The starting design is a 122-residue nanobody that lays all three of its CDR loops against a DUF2185 domain-containing protein from Silvimonas. Every structure and binding outcome described here comes from computation, and none has been measured.

Target sequence: MASSENQNNEQLDAKYSAHCIVSNRVLKDGARVGFLYREAADRDDDSGWCITAGDESQDYMDDVTNVSYVTLSAVLKCDSTIMNLLDSEVGAEYVRVGSSALFVRA

Starting nanobody: QVQLQESGGGLVQAGGSLRLSCAASGNIDSIANMGWYRQAPGKEREFVAGIRLGGSLRYADSVKGRFTISRDNAKNTVYLQMNSLKPEDTAVYYCAVLSRVLGPGPEWRYYWGQGTQVTVSS

A model of the two together, with the target as the first chain:
């Protein structure tokens, strides 16, 4: 029988199936999302979201091996605090306030 | 604390080419994306081309195959090569960067240039 965690993951996968670009600081290294912004979609599966820890160096951010193109649900499994932001319009941009769950527009 | 200077605009006949440059200066710590936007009289500013997080490129449908965006990492400069220009490309072209500046705490902002006029005559 699926656990409640498995059912939550299936619901996240279904609702948040569009893809985003995400820093591997967030996806792989355990950093919380610190800065995210939405640009126009590039292709059919693209949400337009670009998601970072917010503290990456320029060299890090310029290196294609330091980012991943994954579903929004994959990012939400790393940091669910951004969930309510993901319905924002193209052009939205948010910065985390300190160590809180709160984001403000940049 | 970040200043963008566009250059390379001008008057050109339809079918011609122009190359725009945008040099970024100031207390730049990191740039998340860079891009070109344009605004024709009486119209809203629209996206033209951009460099995404991680370096992948994006283009508006109206310019795909005709425009090429590139950057010079050493100079914090972004370029827009515009080929096969059409009268409908006439606009003020703005560069924009999403940048974190040096200072206390991570503070990301969009910075915009003042624009460069591109006029394509028929």
């Amino acid at each position: 029988m699926a656990s409640s965690e498995n059912q939550n993951n299936e619901q996240l996968d279904a609702k948040y199936s569009a893809h985003c670009i995400v820093s591997n600081r967030v996806l792989k290294d355990g950093a919380r999302v610190g800065f995210l912004y939405r640009e126009a979609a590039d292709r059919d599966d693209d949400s337009g979201w670009c998601i970072t820890a917010g503290d990456e160096s320029q060299d890090y951010m310029d290196d294609v091996t330091n980012v991943s193109y994954v579903t929004l649900s994959a990012v939400l499994k790393c940091d669910s605090t951004i969930m309510n932001l993901l319905d924002s319009e193209v052009g939205a941009e948010y910065v985390r306030v300190g160590s809180s769950a709160l984001f403000v527009r940049a | 604390q970040v200043q963008l200077q566009e250059s390379g605009g001008g008057l050109v006949q339809a079918g011609g080419s122009l190359r725009l440059s945008c040099a970024a200066s100031g207390n730049i710590d990191s740039i998340a994306n860079m891009g070109w936007y344009r605004q024709a009289p009486g119209k809203e500013r629209e996206f033209v081309a951009g460099i995404r997080l991680g370096g992948s490129l994006r283009y508006a449908d109206s310019v795909k195959g005709r425009f090429t965006i590139s950057r010079d990492n050493a100079k914090n400069t972004v370029y827009l090569q515009m080929n096969s220009l059409k009268p409908e490309d006439t606009a003020v072209y703005y560069c924009a960067v999403l940048s974190r500046v040096l200072g206390p705490g991570p503070e990301w902002r969009y910075y915009w240039g003042q624009g460069t006029q591109v006029t394509v005559s028929s």

Residues are numbered sequentially along each chain, not by an antibody scheme. In CDR1, Ala32 and Asn33 lie against the target's Tyr37. In CDR2, Arg52 and Arg58 meet acidic side chains, while Leu53 sits in a largely nonpolar patch. In CDR3, Leu98 and Trp108 rest on the target's Phe35, and Arg100 reaches a nearby target loop. Framework Arg71 adds a salt bridge to the target's Asp62.

The first substitution, R100Y, is predicted to be unfavorable for binding. Arg100 hydrogen-bonds to the backbone of the target's Gly54 and Glu56 and lies against Asp55. Tyrosine lacks arginine's charge and its fan of hydrogen-bond donors, which may be why the mutant cannot be placed reliably. The starting design remains the baseline, the best design so far.

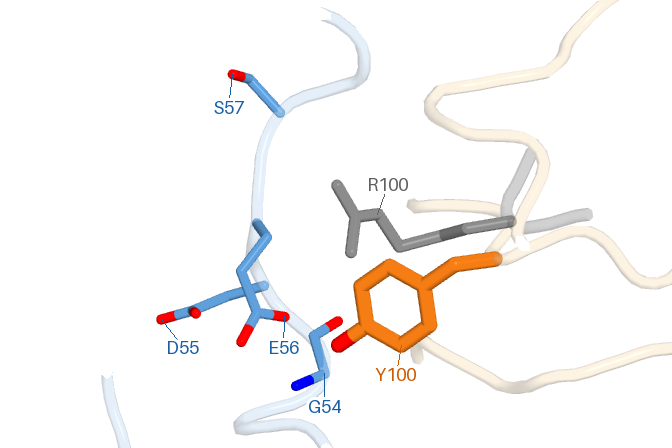
R100Y overlaid on the earlier pose, with the old side chain in gray, the new one in orange, and target residues Gly54 to Ser57 in blue. Throughout, dashed lines are the polar contacts of just the one model drawn; a bond that most other predictions lack is treated as absent in the text.

The I31S mutant shows much poorer predicted binding. Ile31 in CDR1 hydrogen-bonds to the target's Gln58 through its backbone, and with serine there is no dependable pose. Serine could make the same backbone bond, so the contacts do not explain the loss.

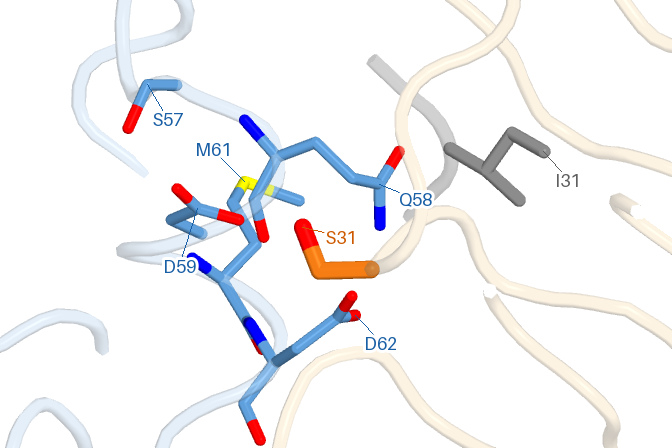
I31S overlaid on the earlier pose, near target Gln58, Met61 and Asp62.

Introduced into the baseline, R52T produces a large loss in modelled binding. Arg52 forms salt bridges with the target's Glu39 and Asp46 and leans on Ile21. The mutant has no trustworthy placement, probably because a short, neutral threonine can neither reach those acids nor offset their charge.

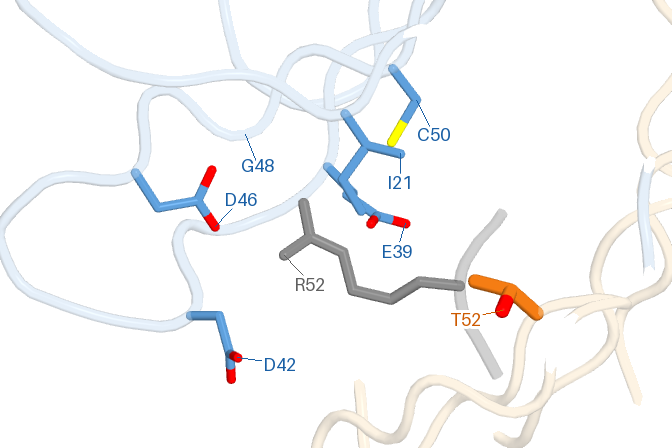
R52T overlaid on the earlier pose, with target Ile21, Glu39 and Asp46.

For S56F, the computed verdict is a gain. Ser56 in CDR2 has no consistent contact with the target, whereas phenylalanine reaches its Val64 and Val67. Covering these nonpolar side chains with an aromatic ring likely extends the hydrophobic interface around the binder's Leu53. This mutant becomes the baseline.

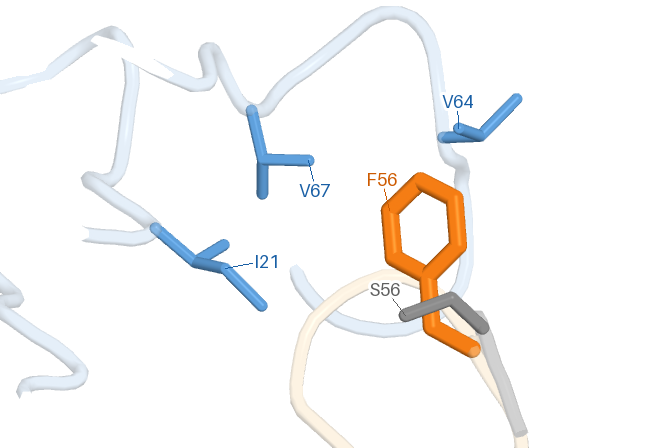
S56F beside target Ile21, Val64 and Val67.

The predicted effect of S30G+R58T is favorable. In the current baseline, Ser30 only grazes the target's Glu56 to Gln58 and Met61, and glycine keeps a faint touch on Gln58 and Met61. The binder's Arg58 rests on target Ala40 and Asp42, while threonine lies against Ala41 and Asp42. Framework Lys64 also comes into contact with that aspartate. Smaller side chains may let the nanobody settle more comfortably, but neither substitution can be credited alone. Both are carried forward.

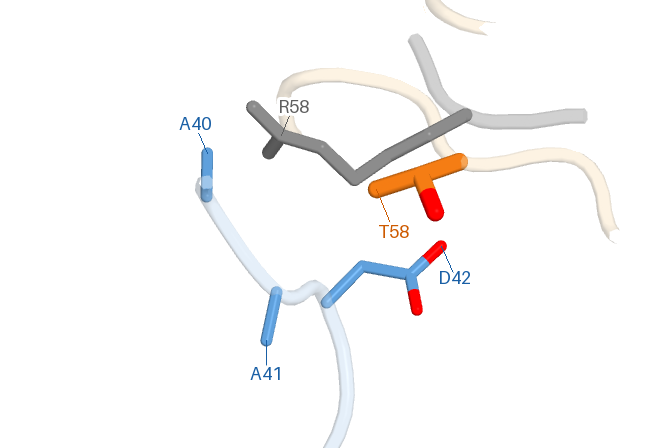
R58T beside target Ala40, Ala41 and Asp42.

The N33Q mutant is expected to bind more poorly. Asn33 hydrogen-bonds to the target's Glu39, which glutamine merely brushes. The amide group is the same, so the extra methylene probably carries it out of position.

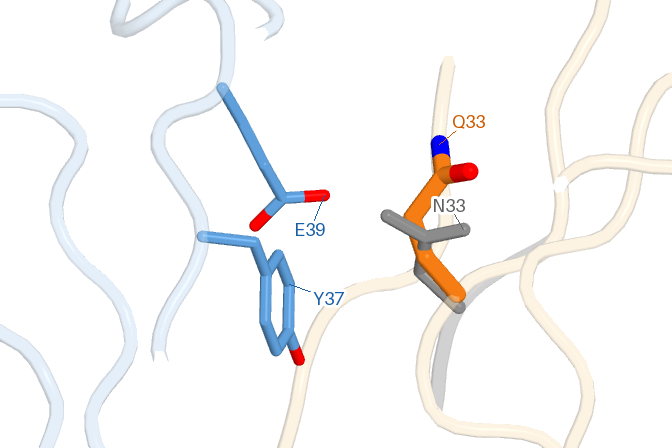
N33Q with target Tyr37 and Glu39.

Placed in the baseline, Y110R produces a gain in predicted binding. Tyr110 in CDR3 lies against the target's Glu93, and arginine keeps that contact while adding a salt bridge. Nearby, the binder's Leu98 picks up target Glu93 and its Trp108 picks up target Val95, although a backbone hydrogen bond from binder Tyr59 to target Asp42 is lost. Giving the acid a positive partner is the likely benefit, and Arg110 joins the baseline.

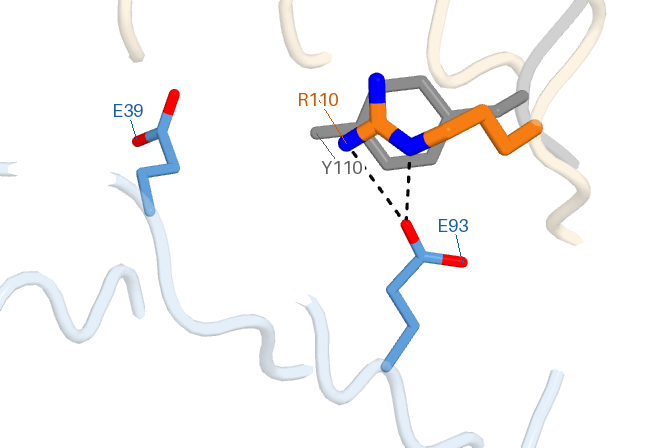
Y110R with target Glu39 and Glu93.

A32V+L53A comes out roughly neutral in the prediction. Valine still rests on the target's Tyr37 but loses Ala32's backbone hydrogen bond to it. Leu53 fits against target Ile21, Thr52, Met61 and Val67, a patch that alanine only skims. Hydrogen bonds shift elsewhere, with the binder's Asp29, Arg52 and Tyr59 gaining them and Ile31 and Trp108 losing them. These changes may offset one another, and the pair is not kept.

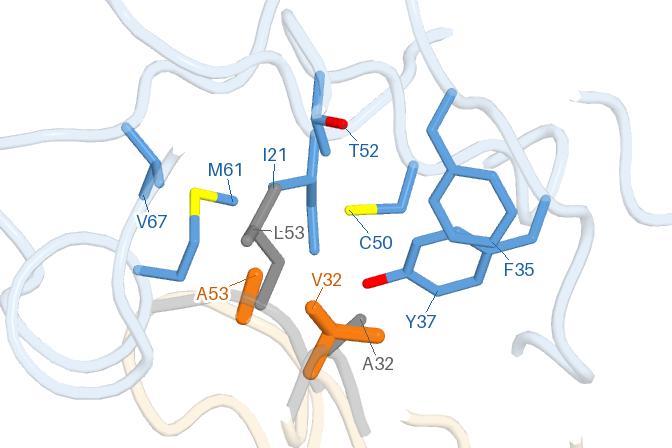
A32V+L53A among target Ile21, Tyr37, Thr52, Met61 and Val67.

R110G is computed to be strongly unfavorable. Glycine removes the side chain that lies along the target's Glu93 and pairs with its charge, and no reliable pose emerges. Since uncharged tyrosine supports a pose here, lost side-chain contact or a floppier CDR3 probably matters in addition to charge.

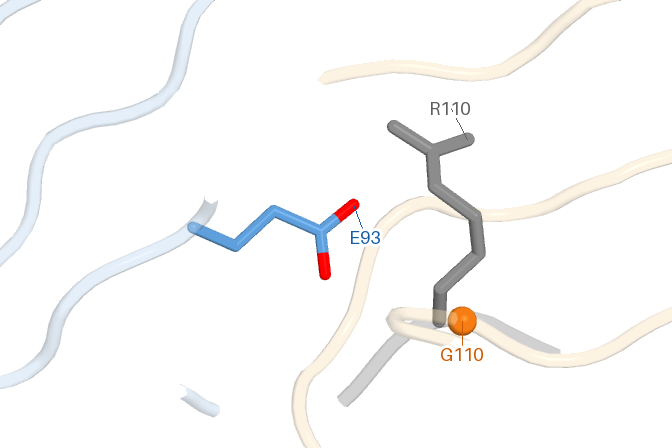
R110G overlaid on the earlier pose, beside target Glu93.

The P106L mutant shows essentially unchanged predicted binding. Pro106 in CDR3 just brushes the target's Gly54 and Val95, while leucine makes fuller contact with Gly54 and Asp55. A glycine and an acid offer little nonpolar surface, which may be why the added contact brings no clear benefit. Proline stays.

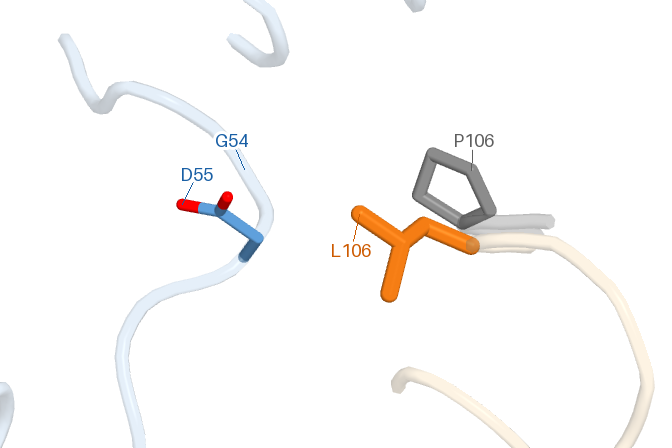
P106L next to target Gly54 and Asp55.

Added to the baseline, G30D+Y59K produces a loss in modelled binding. Asp30 makes more contact than glycine, meeting the target's Ser57, Gln58 and Met61 and hydrogen-bonding to the Gln58 backbone. Binder position 59 hardly reaches target Asp42 as either tyrosine or lysine, but the baseline's salt bridge from Lys64 to that aspartate disappears. The cost could lie there, or in bringing a negative charge to an acidic surface; the pair does not separate the two.

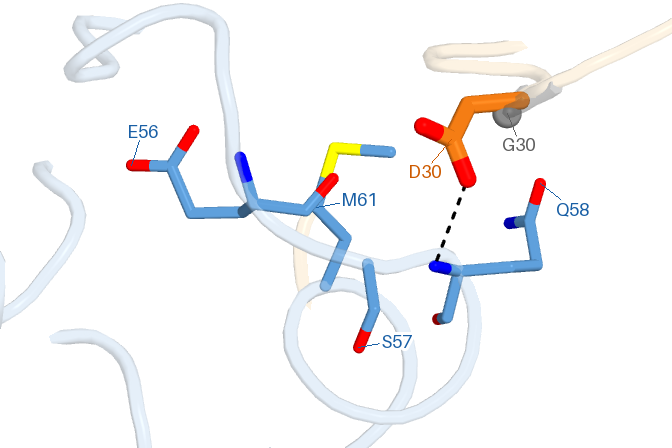
G30D with target Glu56, Ser57, Gln58 and Met61.

For A32K, the predicted verdict is a large loss. Lysine keeps alanine's contact with the target's Tyr37, though not the backbone hydrogen bond. It also reaches target Met61 and forms a salt bridge and a hydrogen bond with Glu56. Meanwhile, the binder's Arg100 loses its hold on target Asp55 and Glu56, and Trp108 loses its hydrogen bond to target Gly54. The lysine seems to compete with CDR3 for the same loop, so an attractive new salt bridge displaces more than it adds.

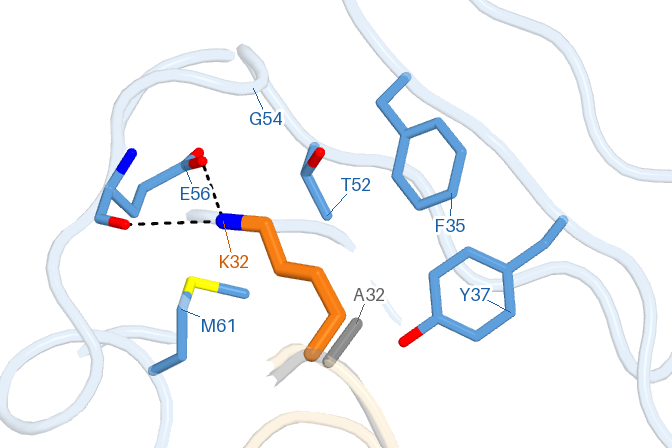
A32K among target Tyr37, Gly54, Glu56 and Met61.

The computed effect of T58G+W108F is unfavorable. Glycine gives up Thr58's fit against target Ala41 and Asp42, leaving only a light touch on the latter. Phe108 still meets the target's Phe35 and Gly54, but it misses Met61 and Val95 and lacks the indole NH with which tryptophan can bond to the Gly54 backbone. The binder's Arg100 also loosens, and new hydrogen bonds from its Gly30 and Lys64 apparently do not compensate. Either substitution could be responsible.

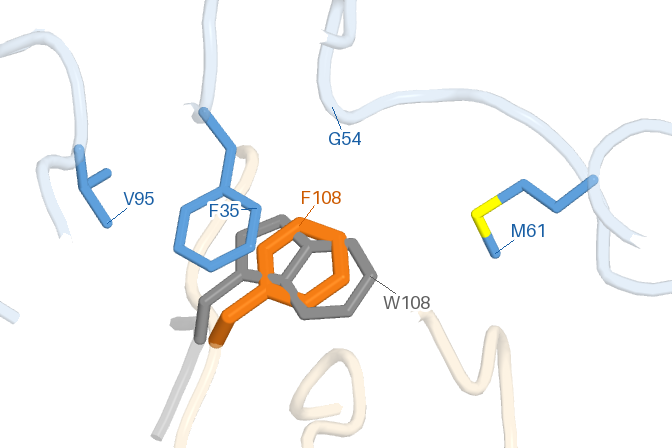
W108F with target Phe35, Gly54, Met61 and Val95.

The R100L mutant shows far poorer predicted binding. Leucine's side chain cannot donate arginine's hydrogen bonds to the target's Gly54 and Glu56, and it finds no lasting contact of its own. The binder's Ala32, Phe56 and Leu98 lose contacts too. Together with R100Y, this suggests that the target loop calls for a long, positively charged donor.

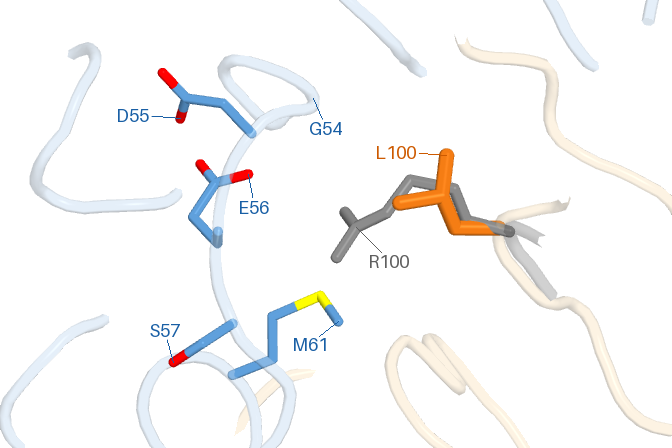
R100L near target Gly54, Asp55 and Glu56.

In the baseline, L98I produces little net change in expected binding. Isoleucine preserves leucine's contacts with the target's Phe35 and Tyr37 but drops Glu93, and the binder's Trp108 slips off target Val95. Nonpolar contact with the aromatic rings appears to be the main job here, and either isomer can do it. Leu98 is retained.

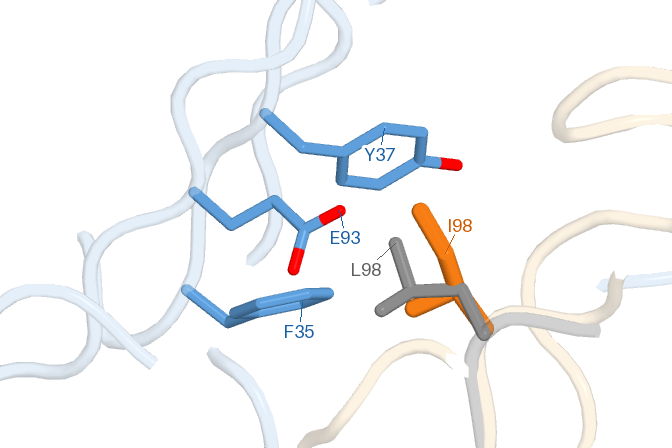
L98I with target Phe35, Tyr37 and Glu93.

T58R+L98T registers as a predicted loss. The restored Arg58 trades threonine's contact with target Ala41 for Ala40, where it also hydrogen-bonds to the backbone. However, framework Phe47 loses that same alanine, and Lys64 loses its salt bridge to target Asp42. Thr98 keeps the target's Phe35 and hydrogen-bonds to Glu93, but leaves Tyr37. Displaced framework contacts and reduced cover of the aromatic rings are both plausible causes.

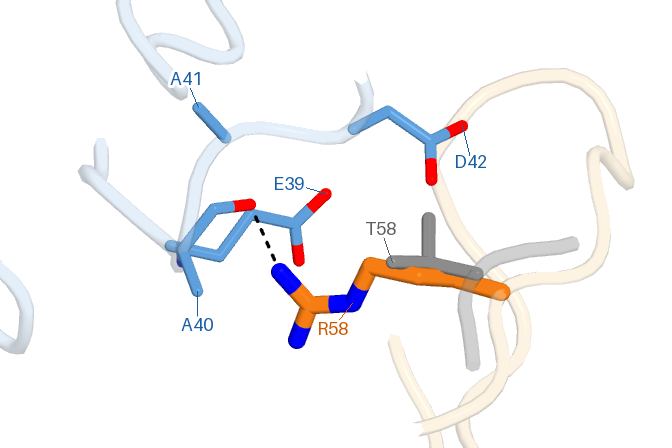
T58R beside target Glu39, Ala40, Ala41 and Asp42.

Y59H is modelled as about neutral for binding. Tyrosine and histidine alike only graze the target's Asp42, so there seems to be little to gain or lose. The baseline keeps Tyr59.

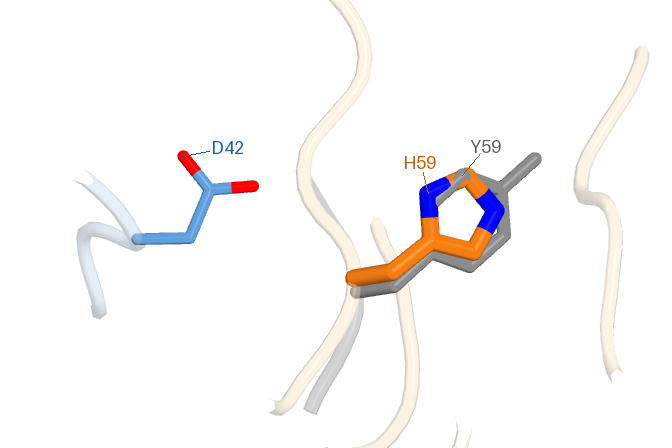
Y59H near target Asp42.

The L53R mutant is predicted to bind much more poorly. Arginine touches the target's Cys50 and Met61 but abandons leucine's contacts with Ile21, Thr52 and Val67. The backbone hydrogen bond between binder Gly54 and target Met61 breaks, and the binder's Phe56 shifts from target Val64 to Tyr69. Because alanine is tolerated here alongside A32V, the likely problem is forcing a long, charged side chain into a nonpolar patch, more than losing leucine itself.

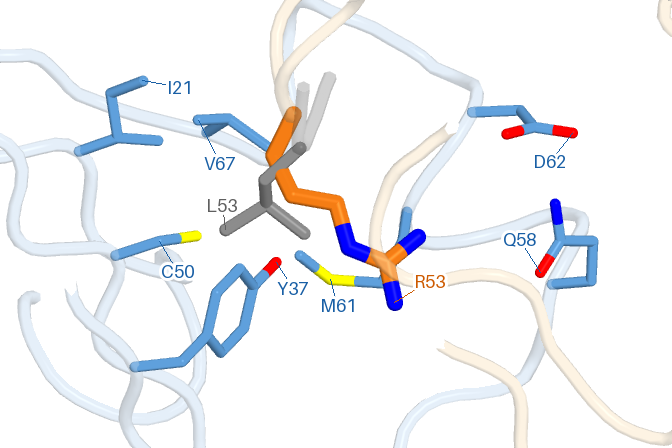
L53R among target Ile21, Cys50, Met61 and Val67.

Introduced into the baseline, G30Q produces a loss in computed binding. Where glycine lightly touches the target's Gln58 and Met61, glutamine hydrogen-bonds to the backbone of Glu56. As with A32K, the binder's Arg100 lets go of target Asp55 and Glu56, and Trp108 loses its bond to target Gly54. Again, a longer CDR1 side chain appears to intrude on a loop that CDR3 already holds.

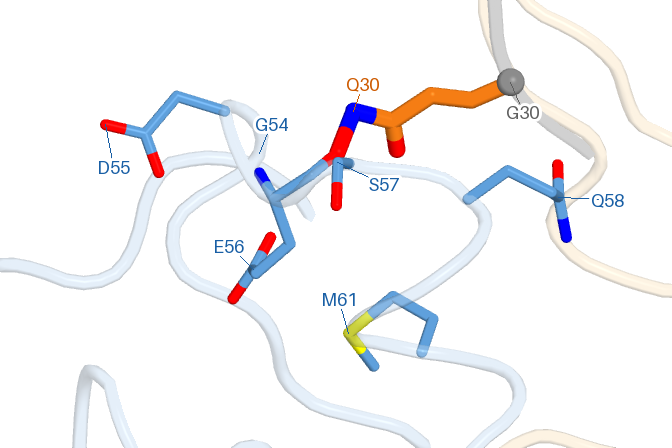
G30Q with target Gly54 to Gln58 and Met61.

The best design overall is S30G+S56F+R58T+Y110R. It is predicted to bind far better than the starting nanobody, and its interface is modelled with confidence.

Final nanobody: QVQLQESGGGLVQAGGSLRLSCAASGNIDGIANMGWYRQAPGKEREFVAGIRLGGFLTYADSVKGRFTISRDNAKNTVYLQMNSLKPEDTAVYYCAVLSRVLGPGPEWRRYWGQGTQVTVSS

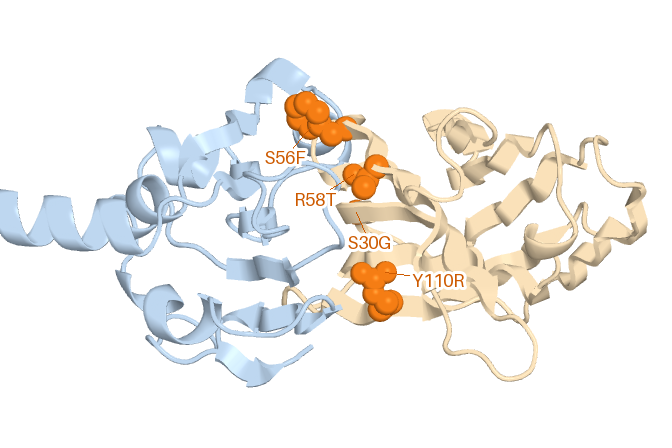
The final complex, with the target in pale blue, the binder in pale orange, and the side chains that differ from the start as orange spheres.

Against this target, the predictions favor positive charge in specific places. The binder's Arg52 pairs with target Glu39 and Asp46, Arg110 pairs with target Glu93, and Arg100 holds the backbone of target Gly54 and Glu56. Framework Lys64 and Arg71 add salt bridges to the target's Asp42 and Asp62, though neither is tested by substitution.

They also favor nonpolar cover in two areas: binder Leu53 and Phe56 over the target's Ile21, Met61, Val64 and Val67, and binder Trp108 with leucine or isoleucine at 98 around target Phe35. In CDR1 they prefer Ile31, the short amide of Asn33, and small residues at 30 and 32. Threonine is favored at binder position 58, though only on the evidence of paired substitutions, while 59 and 106 show some tolerance.

The changes to avoid, by these predictions, are removing the arginines at 52, 100 or 110, putting a bulky charge at 53, and lengthening CDR1 side chains toward the target's Glu56. A new polar contact is unlikely to help if it takes a partner away from CDR3.